Tuning a minibinder against a YaeQ family protein

The starting design was a 78-residue minibinder that laid two helices across the strands of its target, a YaeQ family protein. All structures and binding effects described here were computed, not measured.

Target sequence: MALKATIFKSKVQIADMDRDYYAEHQLTLARHPSETDERMMVRLLAFAHNAADSLEFTRGLSSDEEADLWQKNLSGEIDLWIEVGLPTEERLRKASNRAARVLVYSYGRRTAPVWWHKLESPLARFDNLRVYHLAAEATEQLAAMAERNMDFSITIQDGHIWLADGTNNAEITPEIWK

Starting design: MKWIEILAKFILKKFKKLAKKNDKKNMEKILKFIEQFIKFMKKNDKYSEKAIKLIKKLMKKLQKIFKKFLKKNKKKNN

Predicted structure:
Amino acid sequence: MALKATIFKSKVQIADMDRDYYAEHQLTLARHPSETDERMMVRLLAFAHNAADSLEFTRGLSSDEEADLWQKNLSGEIDLWIEVGLPTEERLRKASNRAARVLVYSYGRRTAPVWWHKLESPLARFDNLRVYHLAAEATEQLAAMAERNMDFSITIQDGHIWLADGTNNAEITPEIWK
Amino acid sequence: MKWIEILAKFILKKFKKLAKKNDKKNMEKILKFIEQFIKFMKKNDKYSEKAIKLIKKLMKKLQKIFKKFLKKNKKKNN
Repeated sequence: MALKATIFKSKVQIADMDRDYYAEHQLTLARHPSETDERMMVRLLAFAHNAADSLEFTRGLSSDEEADLWQKNLSGEIDLWIEVGLPTEERLRKASNRAARVLVYSYGRRTAPVWWHKLESPLARFDNLRVYHLAAEATEQLAAMAERNMDFSITIQDGHIWLADGTNNAEITPEIWK
Repeated sequence: MKWIEILAKFILKKFKKLAKKNDKKNMEKILKFIEQFIKFMKKNDKYSEKAIKLIKKLMKKLQKIFKKFLKKNKKKNN
């Protein structure tokens, strides 16, 4: 009795003025049965924040060896490895050794600060690792906007991310922890 | 609705900066993006006619700036 992922579709119009990246993407997000709407929407946010034609969602939670998202070059080398949630030190050490760049999008009102307190020192030596934190208010608003068919206008300027569906919006300013 | 006004302001400011930098390629990307965004809004019933009109007005402003940019670059190439 294997539980099936729920398929979400999202057309995103991205204007990233920090990177001069302006594009439309049609996304398919498979929400694993153990995955919340909040985590799925943080994956969507991470996609938009780093959008590129070669950036892709992976099997994520169903694979120990895959990032949540990654970008590979033509040689199959991993240029960008993205983690969502609160990965272990060992997982981040392996990611930092395998990819040119590693990003973490941490969230969780009480759990993320405890996690970071434990990991900040051990992870300090990884120069290719960036750790973001998303405020609970932002990730809760993102979760509330999740729909099976959801289209967004996403604007990025000066580190501020604005995500809107026409009636509702979320403002996300990722905090830099590392 | 407030969001559309913010987007329009950011895009216009960015477009003017690109013109000063002579960055024609990224100016063209923004023009194409706004054209696509208008189509996107028209297909989505969550966007009011007022919102669509505001972005159409932005497009006219960008096209005017781009026309001036092209004329200035023709003079420099002579």

On the first helix, Trp3 lay against the target's Trp162, Ala164 and Asn169, while Phe10, Ile11 and Lys14 gathered around target Met17. The second helix presented Ile30, Phe33, Phe37 and Phe40 to a surface including target Gln13, Tyr22 and Ser153. Beyond it, binder Lys46 and Tyr47 reached the target loop around Gly166.

1. Changing phenylalanine 40 to methionine and lysine 46 to aspartate scored below the starting design. Met40 touched only the target's Ser153, where the ring had covered Lys11, Gln13, Asp151 and Phe152. Asp46 hydrogen-bonded to target Thr167 but gave up salt bridges to Glu147 and Asp165, acidic neighbors that probably disfavor another carboxylate.

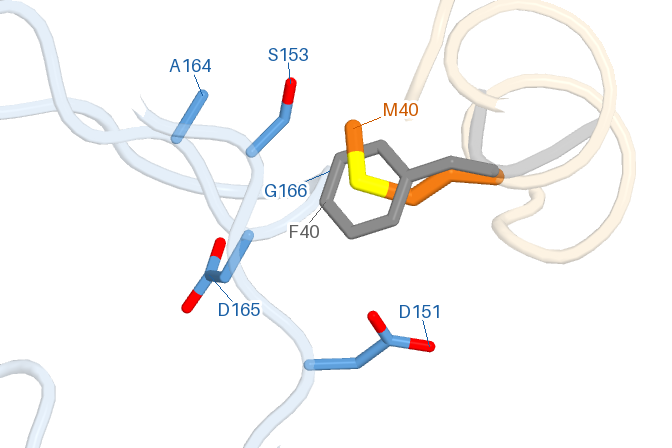
Phenylalanine 40 to methionine near target Asp151 and Ser153, with the old binder laid onto the new pose (old side chain gray, new orange, target blue). The close-ups each come from a single predicted structure, whose polar contacts are dashed; a bond that most other predictions lack is treated as absent in the text.

2. Phenylalanine 10 to tyrosine, isoleucine 30 to leucine and phenylalanine 33 to histidine were together expected to reduce affinity greatly. The original residues had covered the target's Met17, Tyr22 and Gln13 through Ala15. The variant could not be placed reliably, so no contacts explained the drop.

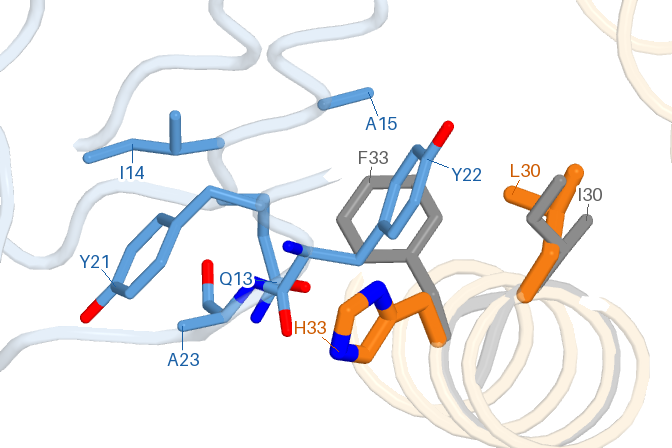
Phenylalanine 33 to histidine and isoleucine 30 to leucine, laid onto the earlier pose near target Gln13, Ala15 and Tyr22.

3. With phenylalanine 10 to leucine and tyrosine 47 to serine, the variant scored above the start and became the best design so far. The binder shifted, and Leu10 left the target's Met17 but added a backbone hydrogen bond to Gln157. Ser47 replaced ring packing with a hydrogen bond to the backbone of target Gly166. The smaller side chains may have allowed this reseating.

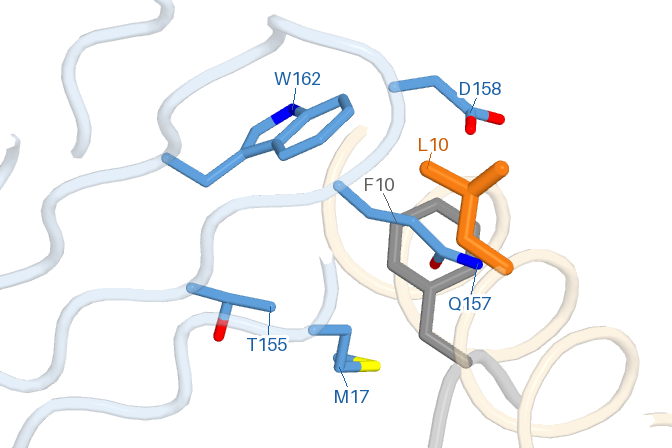
Phenylalanine 10 to leucine beside target Met17, Gln157 and Trp162.

4. Leucine 10 to lysine, isoleucine 30 to valine and lysine 43 to tyrosine scored below the best design so far. Lys10 gained a salt bridge to the target's Asp158, Val30 still touched target Tyr22, and Tyr43 removed a like-charge approach to target Lys11. Apart from binder Trp3 leaving target Ala164, the contacts offered little explanation.

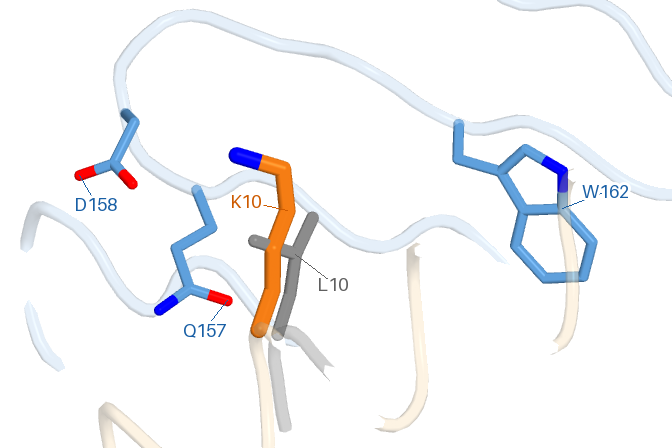
Leucine 10 to lysine near target Gln157 and Asp158.

5. A large reduction in affinity was expected from phenylalanine 40 to tyrosine with lysine 46 to glutamine. Tyr40 hydrogen-bonded to the target backbone at Asp151 and Asp165 but stopped packing against Phe152, Ser153 and Ala164. Gln46 touched target Thr167, as lysine had. Accommodating the hydroxyl may have cost more packing than it repaid.

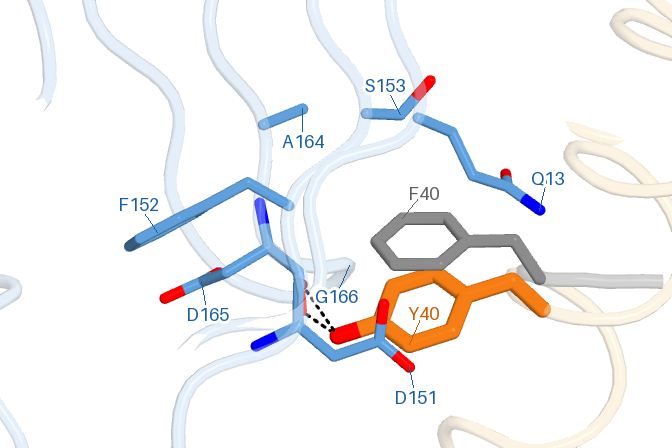
Phenylalanine 40 to tyrosine among target Asp151, Phe152 and Asp165.

6. Phenylalanine 37 to glycine, asparagine 44 to leucine and lysine 46 to glycine were expected to reduce affinity. Leu44 kept the contact with target Gly166, but the glycines gave up packing on Ser153 and Thr167, and binder Phe40 lost part of its footprint. Gly37 may also have weakened its helix.

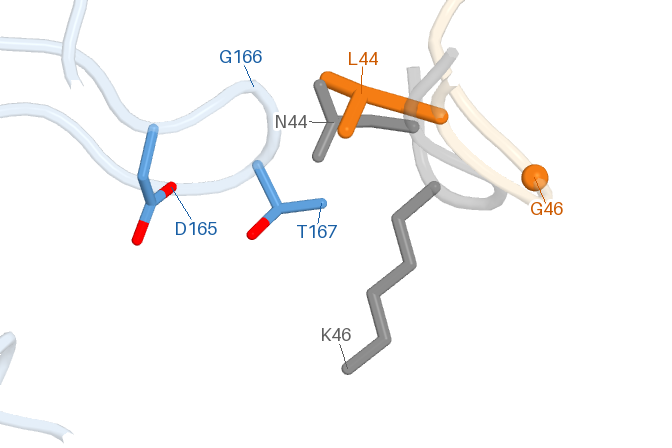
Asparagine 44 to leucine and lysine 46 to glycine beside target Asp165, Gly166 and Thr167.

7. Asparagine 26 to tyrosine plus phenylalanine 33 to aspartate scored far below the best design so far. No dependable pose emerged. Asn26 had touched the target's Asp20, and Phe33 had covered target Gln13 through Ala15, where burying a charge would plausibly be costly.

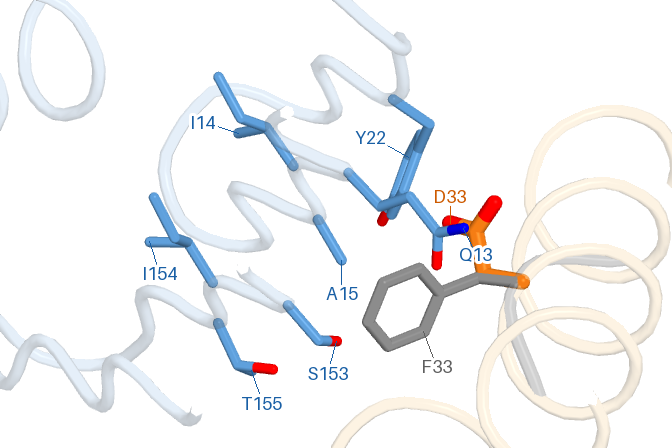
Phenylalanine 33 to aspartate, laid onto the earlier pose over target Gln13, Ile14 and Ala15.

8. Phenylalanine 33 to histidine with phenylalanine 40 to isoleucine left expected affinity about unchanged, and neither was kept. His33 preserved the ring's packing and added a hydrogen bond to target Thr155. Ile40 retained most of its predecessor's contacts, including target Asp151 and Phe152. Histidine 33 was thus tolerable here, despite the result of variant 2.

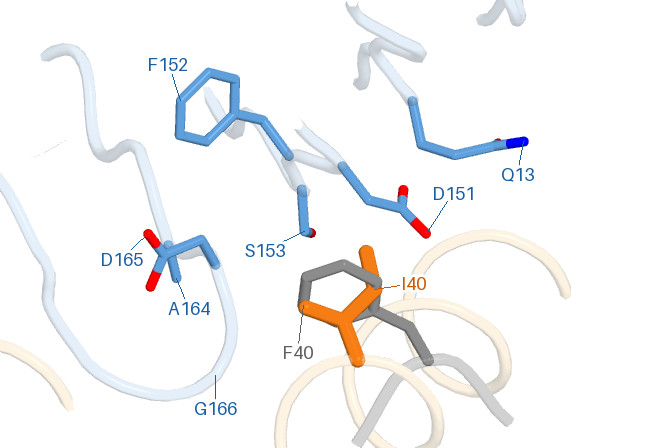
Phenylalanine 40 to isoleucine near target Asp151, Phe152 and Ser153.

9. Leucine 18 to isoleucine and phenylalanine 37 to lysine were expected to reduce affinity sharply. Position 18 had only grazed the target. Lys37 traded packing for hydrogen bonds to target Gln13 and Ser153, while the binder moved and its Ile11 left target Met17. A charged amine may fit poorly between those neutral side chains.

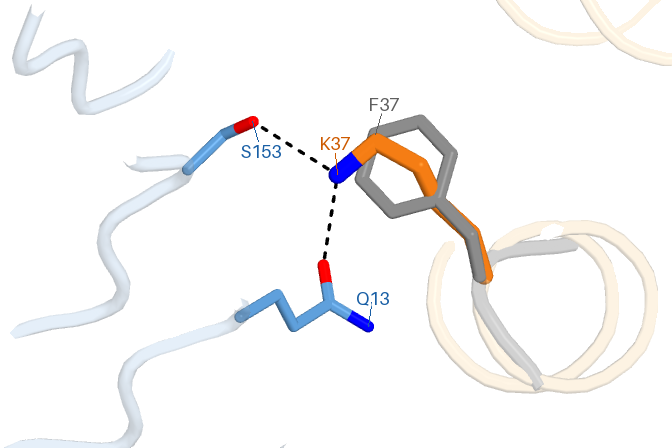
Phenylalanine 37 to lysine by target Gln13 and Ser153, with the old binder laid onto the new pose.

10. The variant with tryptophan 3 to tyrosine and lysine 14 to arginine scored below the best design so far. Tyr3 added a hydrogen bond to target Thr155 and packing on Trp162. Arg14 kept the salt bridge to target Asp20 but lost lysine's hydrogen bond to the Met17 backbone. These mixed changes gave no clear cause.

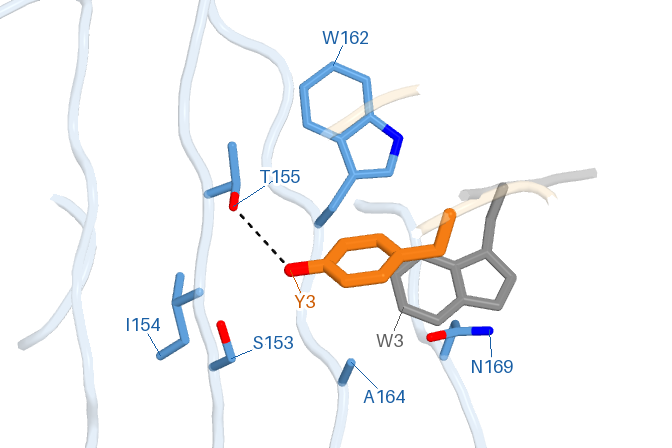
Tryptophan 3 to tyrosine near target Thr155, Trp162 and Asn169.

11. Isoleucine 30 to arginine with phenylalanine 37 to glutamine scored far below the best design so far. The binder's position became uncertain. Both substitutions put flexible polar side chains where nonpolar ones had met the target's Tyr22 and Ser153, possibly eroding the second helix's grip.

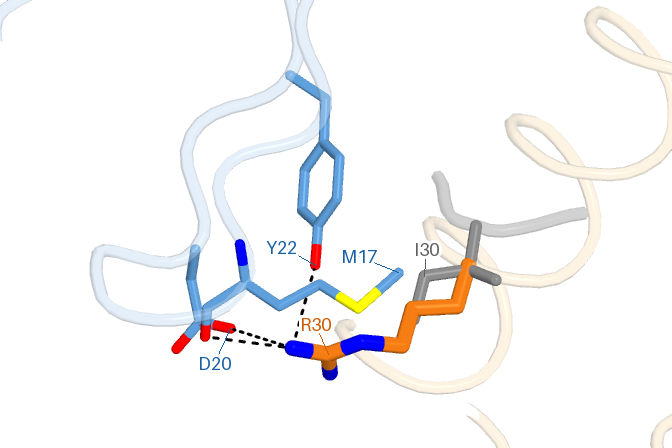
Isoleucine 30 to arginine near target Met17, Asp20 and Tyr22.

12. Lysine 14 to arginine, lysine 24 to glutamine and phenylalanine 37 to histidine were expected to enhance affinity, and all were carried forward. His37 packed against target Gln13 and hydrogen-bonded to Ser153, suggesting that a polar ring suited this spot. Arg14 behaved as in variant 10, and position 24 stayed off the interface. The pose also shifted, bringing binder Leu10 onto target Met17 and binder Ile11 onto target Tyr22.

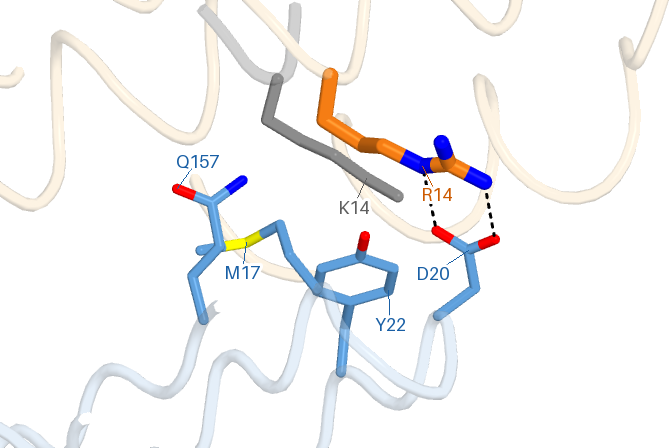
Lysine 14 to arginine beside target Met17 and Asp20.

13. Isoleucine 6 to leucine, leucine 7 to phenylalanine and lysine 46 to asparagine scored below the new best design. Leu6 and Phe7 kept their partners, target Trp162 and Thr155. In the shifted pose, Lys46 had regained its salt bridges to target Glu147 and Asp165, and losing them to a short, neutral amide likely contributed.

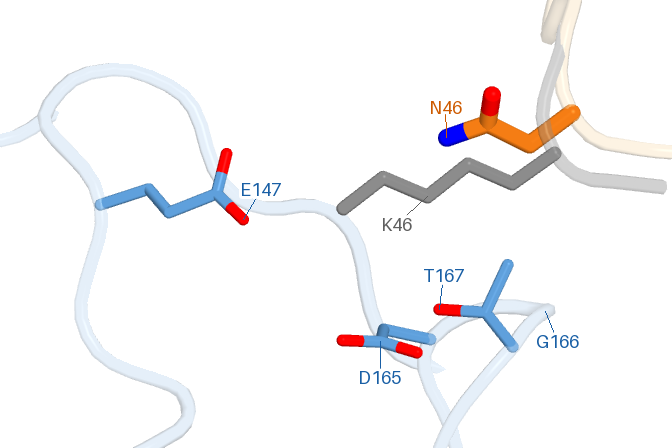
Lysine 46 to asparagine near target Glu147 and Asp165.

14. Tryptophan 3 to tyrosine with serine 47 to tyrosine scored above the best design so far and replaced it. Tryptophan had simply packed on target Ser153 and Ala164, whereas Tyr3 also hydrogen-bonded to Ser153, Thr155 and the backbone along that stretch, and touched Trp162. Tyr47 restored packing on target Gly166, which serine no longer reached. Tyr3 was less well connected in variant 10, so its value may depend on the pose.

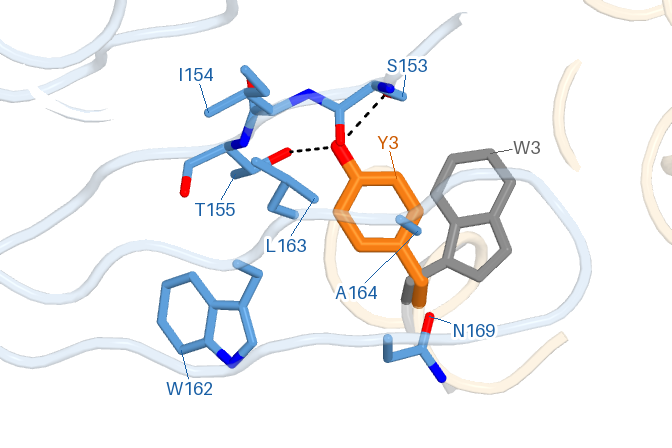
Tryptophan 3 to tyrosine against target Ser153, Ile154, Thr155 and Trp162.

15. Tyrosine 3 to leucine and tyrosine 47 to serine were expected to reduce affinity substantially. Leu3 touched the target's Trp162 and Asn169 but had no hydroxyl to maintain the hydrogen bonds, and Ser47 made no lasting contact. Serine 47 had served in earlier best designs, making position 3 the likelier cause.

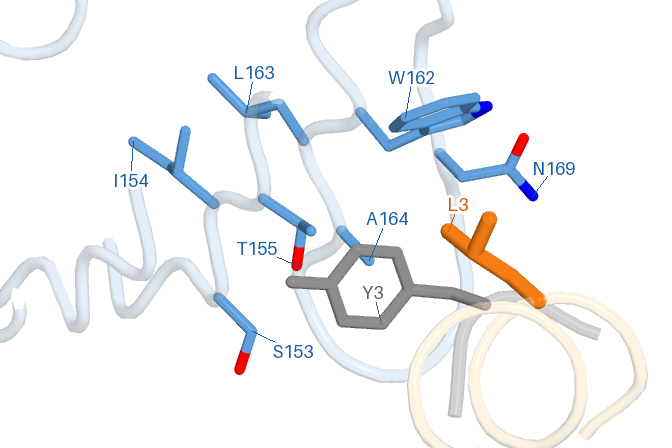
Tyrosine 3 to leucine near target Thr155, Trp162 and Asn169.

16. Isoleucine 6 to valine and leucine 7 to phenylalanine scored about level with the best design so far and were not adopted. Val6 still met target Trp162, while Phe7 only brushed Ala15 and Thr155, so the larger ring apparently added no useful packing.

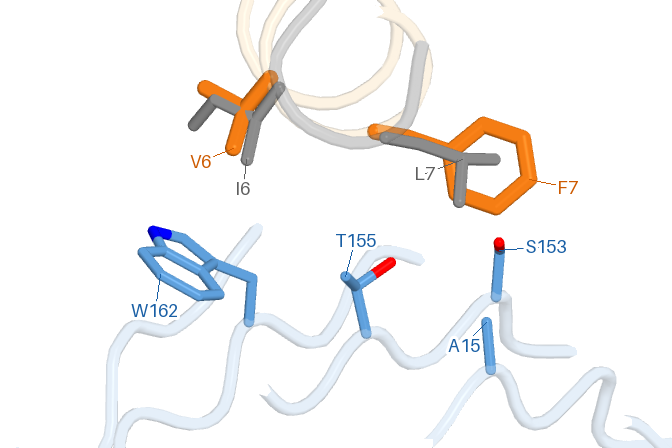
Leucine 7 to phenylalanine and isoleucine 6 to valine near target Ala15, Thr155 and Trp162.

Variant 14 was the best overall, scoring far above the start with a confidently predicted interface. It differed from the start by Tyr3, Leu10, Arg14, Gln24 and His37.

Final design: MKYIEILAKLILKRFKKLAKKNDQKNMEKILKFIEQHIKFMKKNDKYSEKAIKLIKKLMKKLQKIFKKFLKKNKKKNN

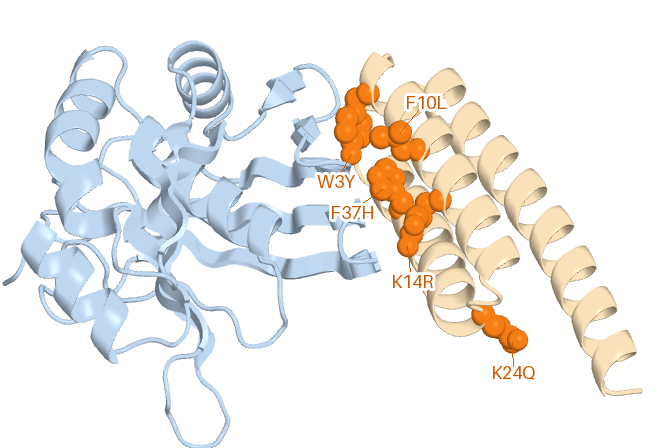
The final complex, with the target pale blue, the binder pale orange and side chains differing from the start as orange spheres.

Although substitutions were always tested in groups, the predictions favor rings with polar groups against the target's Ser153 and Thr155 strand: tyrosine at binder position 3 together with histidine at 37. They favor aliphatic side chains at binder positions 6, 7, 10, 11 and 30, covering target Trp162, Thr155, Met17 and Tyr22. Binder position 33 suits a ring over target Gln13 through Ala15, and 40 a bulky hydrophobe against Asp151 and Phe152. Positive charges fit at binder positions 14 and 46, facing target Asp20 and Glu147.

The predictions argue against charges at binder positions 30, 33 and 37, leucine at 3, methionine or tyrosine at 40, and removing lysine 46. Extra hydrogen bonds were no guarantee of better predicted affinity, particularly when they displaced packing.